Designing a minibinder for alkaline-shock protein

A phenylalanine juts from a helix of the target, the alkaline-shock protein of Bacillota, near a strand whose backbone is available for pairing. The starting binder, 78 residues long, lies against both helix and strand. All structures and binding effects here are computed, and none is measured.

Target sequence: MKKLLGNNTKGVTAYGDNVLFSIIQLATLEISGVDSLVGKGVKMNIAAGIVNVSVTIKVRADVSCADVAFRVQNNIKRTLETTTDFKAGTIDVNILGVEFKEYKDINTL

Starting binder: GPFDKPDLSEDSNFTVTRKVDGKEQTATFTNKKKTQTLIIEDENGNVIEELVFDDPNYVLDPVLTEDGILPEIYELKQ

The predicted pose of the binder on its target:
């Protein structure tokens, strides 16, 4: 109780940053072709009931980057707008493929 | 999802970064007002490829290959 009051200075909505973060994280990870989130993985900017999102992901080899990105964007928008009172703004997807040899070695197993 | 076309009537952005043998490339995809732009840069920010495509029946796709990030045009079918 007291901790929630002390942490409200960031302009957190009734759902809290951790709820929105979890919604976006799960909506990203459930897309076929997404391997994992990278680092913090999700960044949000919330203003006037609009959530702007940036996610950073790794993808499997042999997938279309555009297909994965569009599916992630659509699923985040759909999930956010159906489960909360927020509207989705921009949803940026950053695909990080650090080493092609690394993906190739993983997929030969 | 997989049975729906991407909605290229809405603005969207994504980036792809690939690193091979310590060398990095970055592809930046932008779709604005049905115009797709794909810019592929090397690790120093030099533009390797710059493509503009304005036919919404196609997607300008950055593909991860052994030779780098290469552009591919993918035809959308129903």
């Amino acid at each position: 109780m007291k901790k929630l009051l002390g942490n409200n200075t960031k302009g957190v909505t009734a759902y809290g940053d951790n709820v929105l973060f979890s919604i976006i994280q799960l909506a990203t990870l459930e897309i076929s072709g997404v391997d994992s989130l990278v680092g913090k993985g999700v960044k949000m900017n919330i203003a006037a009931g609009i959530v702007n999102v940036s996610v950073t992901i790794k993808v499997r080899a042999d997938v279309s980057c555009a297909d994965v990105a569009f599916r992630v964007q659509n699923n985040i928008k759909r999930t956010l707008e159906t489960t909360t009172d927020f509207k989705a703004g921009t949803i940026d997807v950053n695909i990080l493929g650090v080493e092609f040899k690394e993906y190739k070695d993983i997929n030969t197993l | 999802g997989p049975f729906d076309k991407p909605d290229l009537s809405e603005d969207s952005n994504f980036t792809v970064t690939r690193k091979v043998d310590g060398k990095e490339q970055t592809a930046t995809f932008t779709n604005k007002k049905k115009t797709q732009t794909l810019i592929i840069e090397d690790e120093n920010g030099n533009v390797i490829e710059e493509l503009v495509f304005d036919d919404p029946n196609y997607v300008l796709d950055p593909v991860l290959t052994e030779d780098g990030i290469l552009p591919e045009i993918y035809e959308l079918k129903q």

Each variant edits the incumbent, the best binder so far, and is compared with it.

Problem. Binder loop residue P2 makes no steady contact with the target. Would the binder bind better or worse after P2Y?

Solution. Neither; predicted binding is similar, and the incumbent stays. Tyrosine finds no lasting partner either, which probably explains the tie.

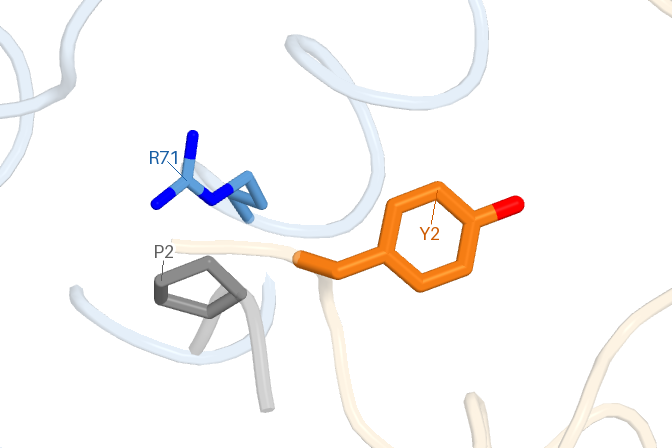
P2Y is shown with the old side chain gray, the new one orange and target residue R71 blue. Each close-up shows one of several predicted models, with close polar atoms joined by dashes; the description keeps to bonds found in a majority of the models.

Problem. Binder D61 hydrogen-bonds to target S64 and the backbone of C65 and A66, and packs against S64 and A66. In what direction, if any, would D61S move binding?

Solution. Downward, by prediction, so D61 stays. Serine keeps the hydrogen bonds but loses the packing on S64, while binder P62 gains contact with C65. The target helix begins here, and its partial positive charge may favor aspartate over a neutral hydroxyl.

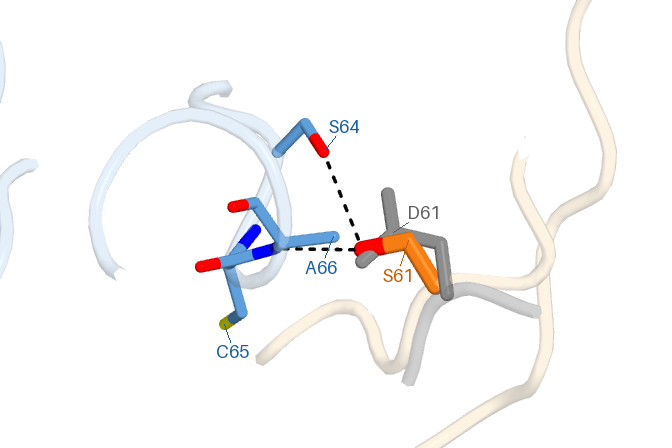
D61S is shown with target S64, C65 and A66.

Problem. In the binder's first strand, T17 pairs its backbone with target I95 and G97 and rests against L96. Does T17S compromise binding relative to the incumbent?

Solution. No, it is predicted to match, and is not adopted. The L96 contact goes but the pairing survives, suggesting that the backbone matters more than threonine's methyl group.

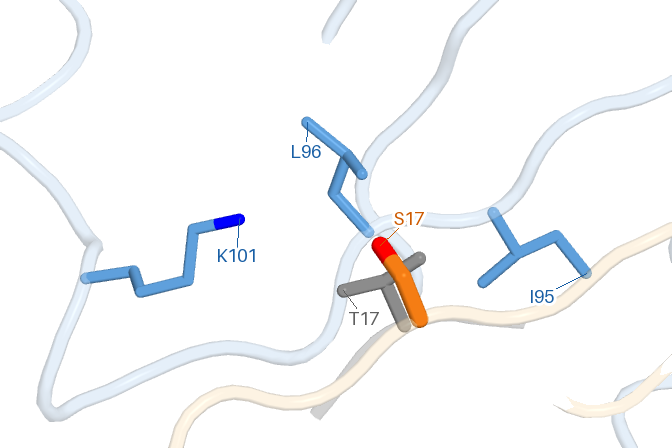
T17S is shown with target I95, L96 and K101.

Problem. Binder loop residue E10 has no regular partner on the target. Would binding be better or worse after E10M?

Solution. Neither is expected, so E10 remains. Methionine reaches target K77, but this peripheral contact apparently adds little.

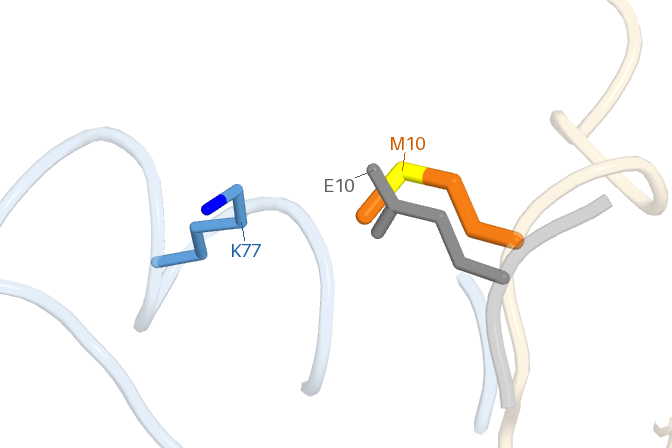
E10M is shown with target K77.

Problem. Binder D21, in a loop, just grazes target K101. Which way, if any, would D21H move binding?

Solution. Predicted binding stays put, as does the incumbent. Histidine brushes target E102 instead, and both contacts seem too faint to matter.

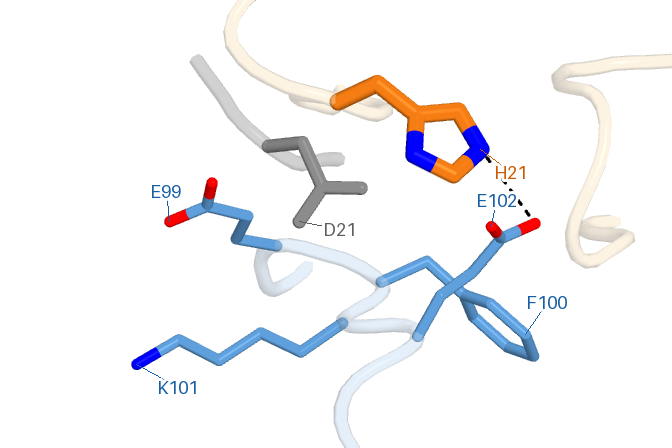
D21H is shown with target E99, F100, K101 and E102.

Problem. F14, in the binder's first strand, nestles among target C65, A66, A69, F70 and V93. Does F14A compromise binding?

Solution. Yes, severely in the prediction, so F14 stays. The variant cannot be placed reliably on the target. The ring bridges the target's helix and strand, and alanine probably leaves that hydrophobic space unfilled.

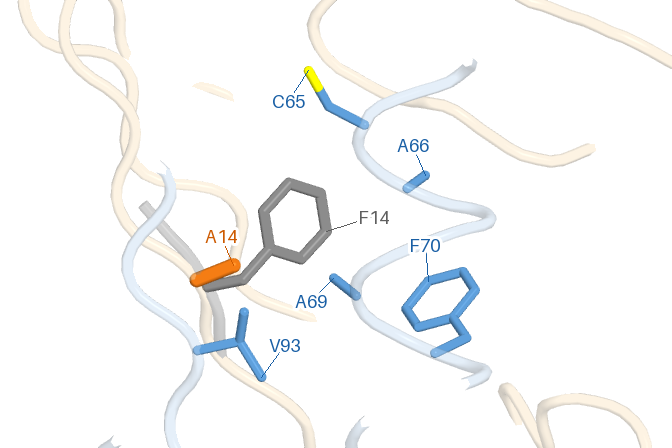
F14A, laid onto the earlier design's pose, is shown with target C65, A66, A69, F70 and V93.

Problem. Binder D61, in the fifth strand, hydrogen-bonds to target S64, C65 and A66. Would the binder bind better or worse after D61P?

Solution. Far worse, according to the prediction, and the edit is dropped. No dependable bound arrangement emerges. Proline's side chain cannot form hydrogen bonds, and its ring may also distort the strand.

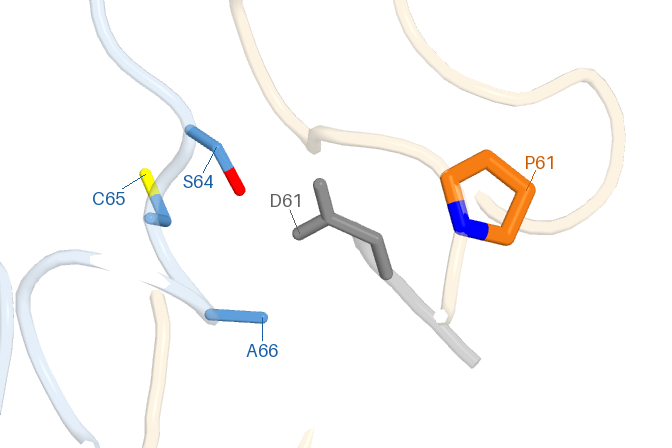
D61P is shown with target S64, C65 and A66.

Problem. Binder R18, in the first strand, skims target G97, V98 and F100, while binder V52, in the fourth, has no steady target contact. In what direction would R18L and V52T together move binding?

Solution. Upward, as computed, and this variant becomes the incumbent. L18 packs against G97, while T52 stays out of contact. Leucine may suit the open surface beside a glycine better than a long, charged arginine, but neither edit is tested alone, so neither can claim the gain.

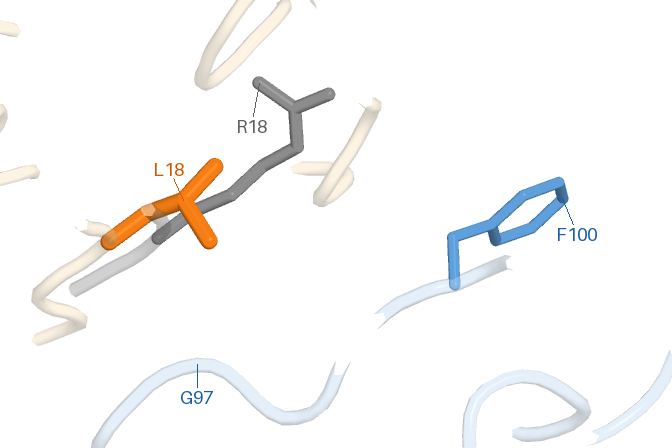
R18L is shown with target G97 and F100.

Problem. L64, in the binder's fifth strand, lies against target C65 and G97. Does L64Y compromise binding?

Solution. Yes, the predicted loss is large, and L64 stays. Tyrosine hydrogen-bonds to the backbone of target I95, L96 and G97 and packs against I95 and G97, but binder T17 loses its backbone bond to G97. The bulky ring probably intrudes on the strand pairing.

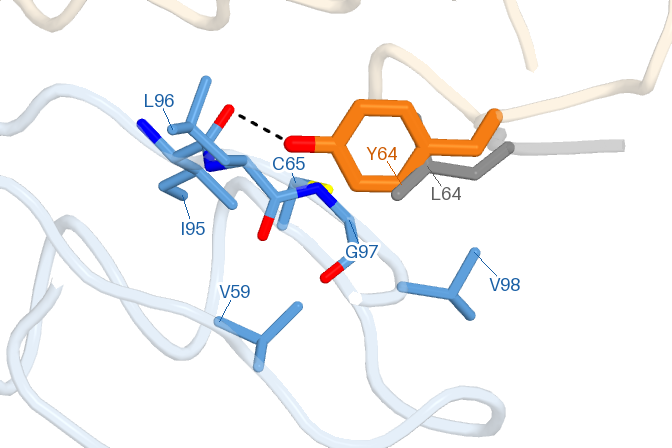
L64Y is shown with target V59, C65 and I95 through V98.

Problem. Binder loop residue F3 lightly brushes target R71. Would binding be better or worse after F3E?

Solution. Neither; modelled binding is similar, and F3 remains. Glutamate could in principle pair with arginine, but it forms no steady contact here.

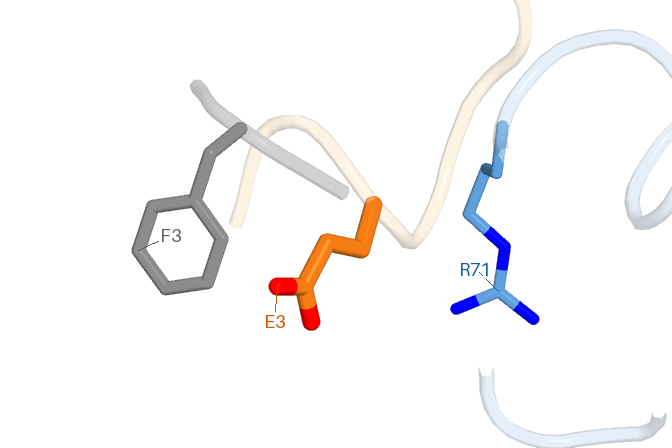
F3E is shown with target R71, the old binder laid onto the new pose.

Problem. S12, in the binder's first strand, has only glancing contact with target F70 and Q73. Which way, if any, would S12M move binding?

Solution. No shift is predicted, so S12 stays. Methionine settles against F70, perhaps adding little because other binder residues already surround that ring.

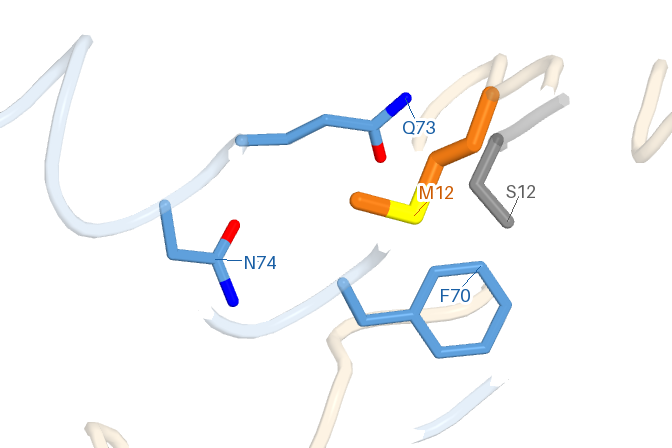
S12M is shown with target F70, Q73 and N74.

Problem. Binder loop residue K5 has no lasting target contact. Does K5Q compromise binding?

Solution. No, it is expected to match the incumbent, which stays. Glutamine only grazes target R71, probably too lightly to count.

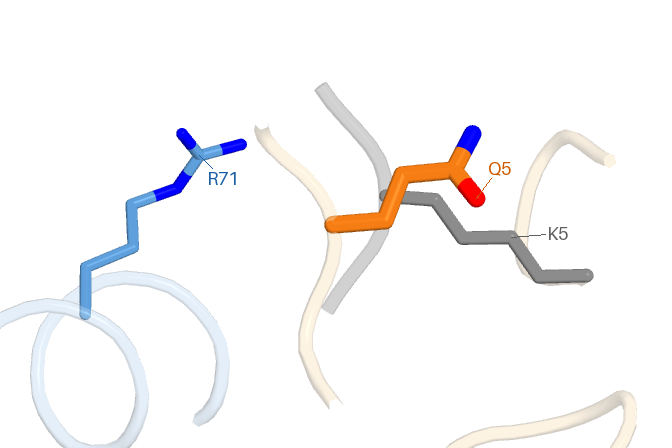
K5Q is shown with target R71.

Problem. In the incumbent, D61 hydrogen-bonds to target S64 and the A66 backbone and packs against both residues. Would binding be better or worse after D61T?

Solution. Worse, by prediction, so D61 is kept. Threonine bonds to the backbone of target C65 and A66 but loses the S64 bond and the packing. As with serine, a hydroxyl seems a poor substitute for the carboxylate.

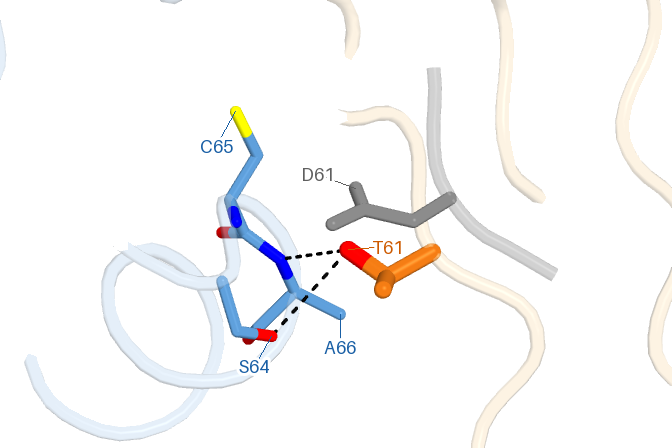
D61T is shown with target S64, C65 and A66.

Problem. Binder T17 pairs with target I95 and G97 and touches L96. In what direction, if any, would T17H move binding?

Solution. None; computed binding holds level, and T17 remains. Histidine preserves all these contacts, again suggesting that this position works mainly through its backbone.

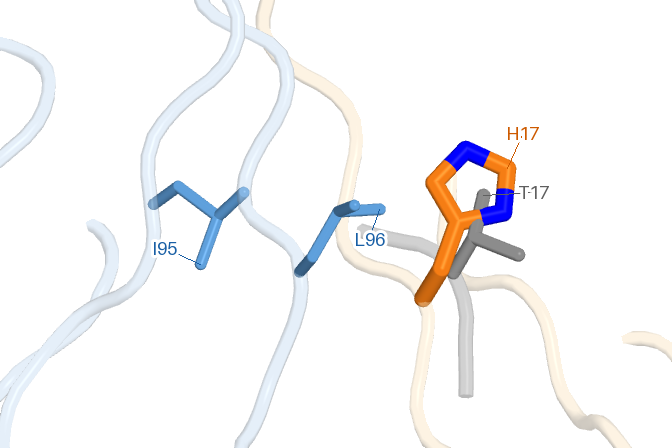
T17H is shown with target I95 and L96.

Problem. Binder loop residue L8 leans on target F70. Does L8Y compromise binding?

Solution. Yes, predicted binding weakens, so L8 stays. Tyrosine still packs against F70, and the contacts do not explain the loss.

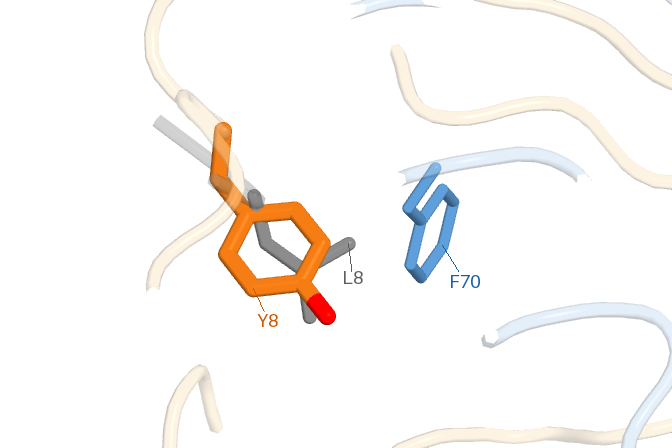
L8Y is shown with target F70, the old binder laid onto the new pose.

Problem. F29, in the binder's second strand, also meets target F70. Would the binder bind better or worse after F29Y?

Solution. Better, in the prediction, making this the incumbent. Tyrosine keeps the F70 contact, and binder S12 gains a hydrogen bond to target Q73. The added hydroxyl shows no bond to the target itself, so it may help by adjusting the local fit.

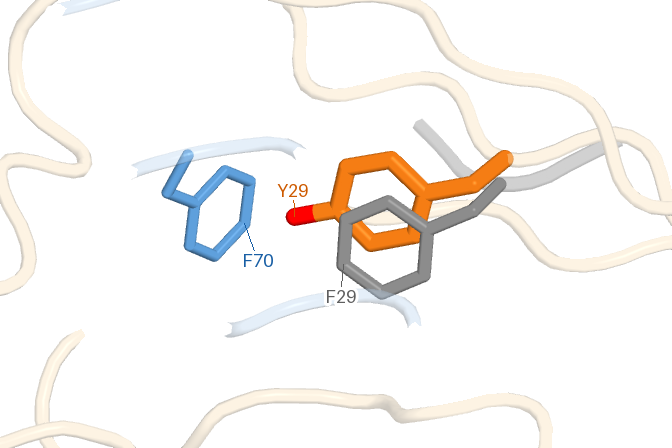
F29Y is shown with target F70.

Problem. Binder Y29 rests on target F70, and binder L64 on target C65. Which way would Y29M and L64F together move binding?

Solution. Steeply downward, as modelled, and neither edit is kept. M29 loses its hold on F70, as does binder V59, and the bond from binder S12 to target Q73 disappears. F64 touches target C65, I95, L96 and G97, and binder D61 gains contact with C65. Uncovering F70 and crowding the strand could each hurt, but their effects cannot be separated here.

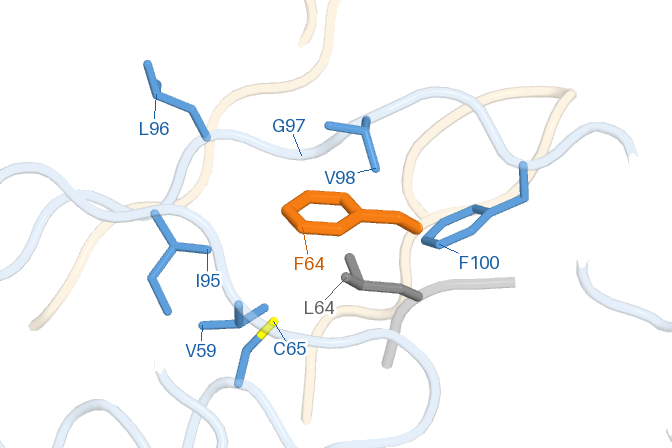
L64F is shown with target V59, C65, I95 through V98 and F100.

Problem. Binder P2 still has no steady partner on the target. Does P2R compromise binding relative to the incumbent?

Solution. No, it is a predicted improvement and is carried forward. Arginine only brushes target D67 and R71. Attraction to D67 would fit the lack of gain from neutral tyrosine, but such faint contacts leave the cause uncertain.

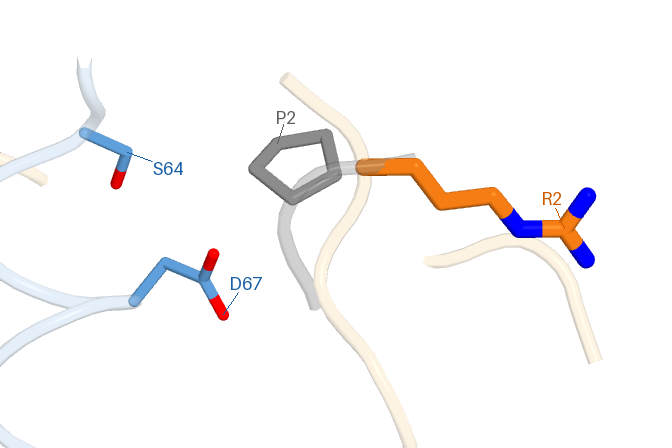
P2R is shown with target S64 and D67.

The best design overall carries P2R, R18L, F29Y and V52T. It is predicted to bind far better than the starting binder, with a confidently modelled interface.

Final binder: GRFDKPDLSEDSNFTVTLKVDGKEQTATYTNKKKTQTLIIEDENGNVIEELTFDDPNYVLDPVLTEDGILPEIYELKQ

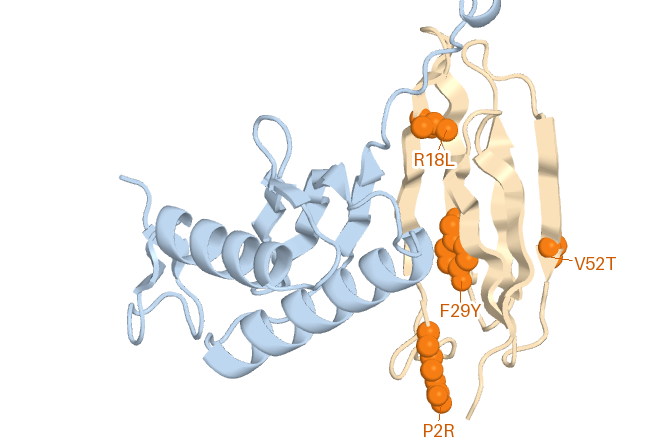
The whole final complex is shown with the target pale blue, the binder pale orange and the side chains that differ from the start as orange spheres.

For this target, the predictions favor a binder strand that pairs through positions 15 and 17 with the backbone of target V93, I95 and G97. The side chain at 17 can vary, but position 14 appears to need a large hydrophobic group, here phenylalanine, between the target's helix and strand. Aspartate at binder position 61 suits the start of the helix. Around target F70, the favored binder residues are leucine at 8 and tyrosine at 29, while leucine at 64 meets target C65 and leaves the pairing intact. Arginine at binder position 2 is also favored, as is L18 together with T52.

The predictions argue against shrinking binder F14 to alanine, replacing D61 with serine, threonine or proline, and putting tyrosine at 8 or 64. Methionine at 29 combined with phenylalanine at 64 is likewise disfavored. Added contacts are not enough on their own: at the rim they often leave predicted binding unchanged, and beside the paired strands they can come at the cost of a backbone hydrogen bond.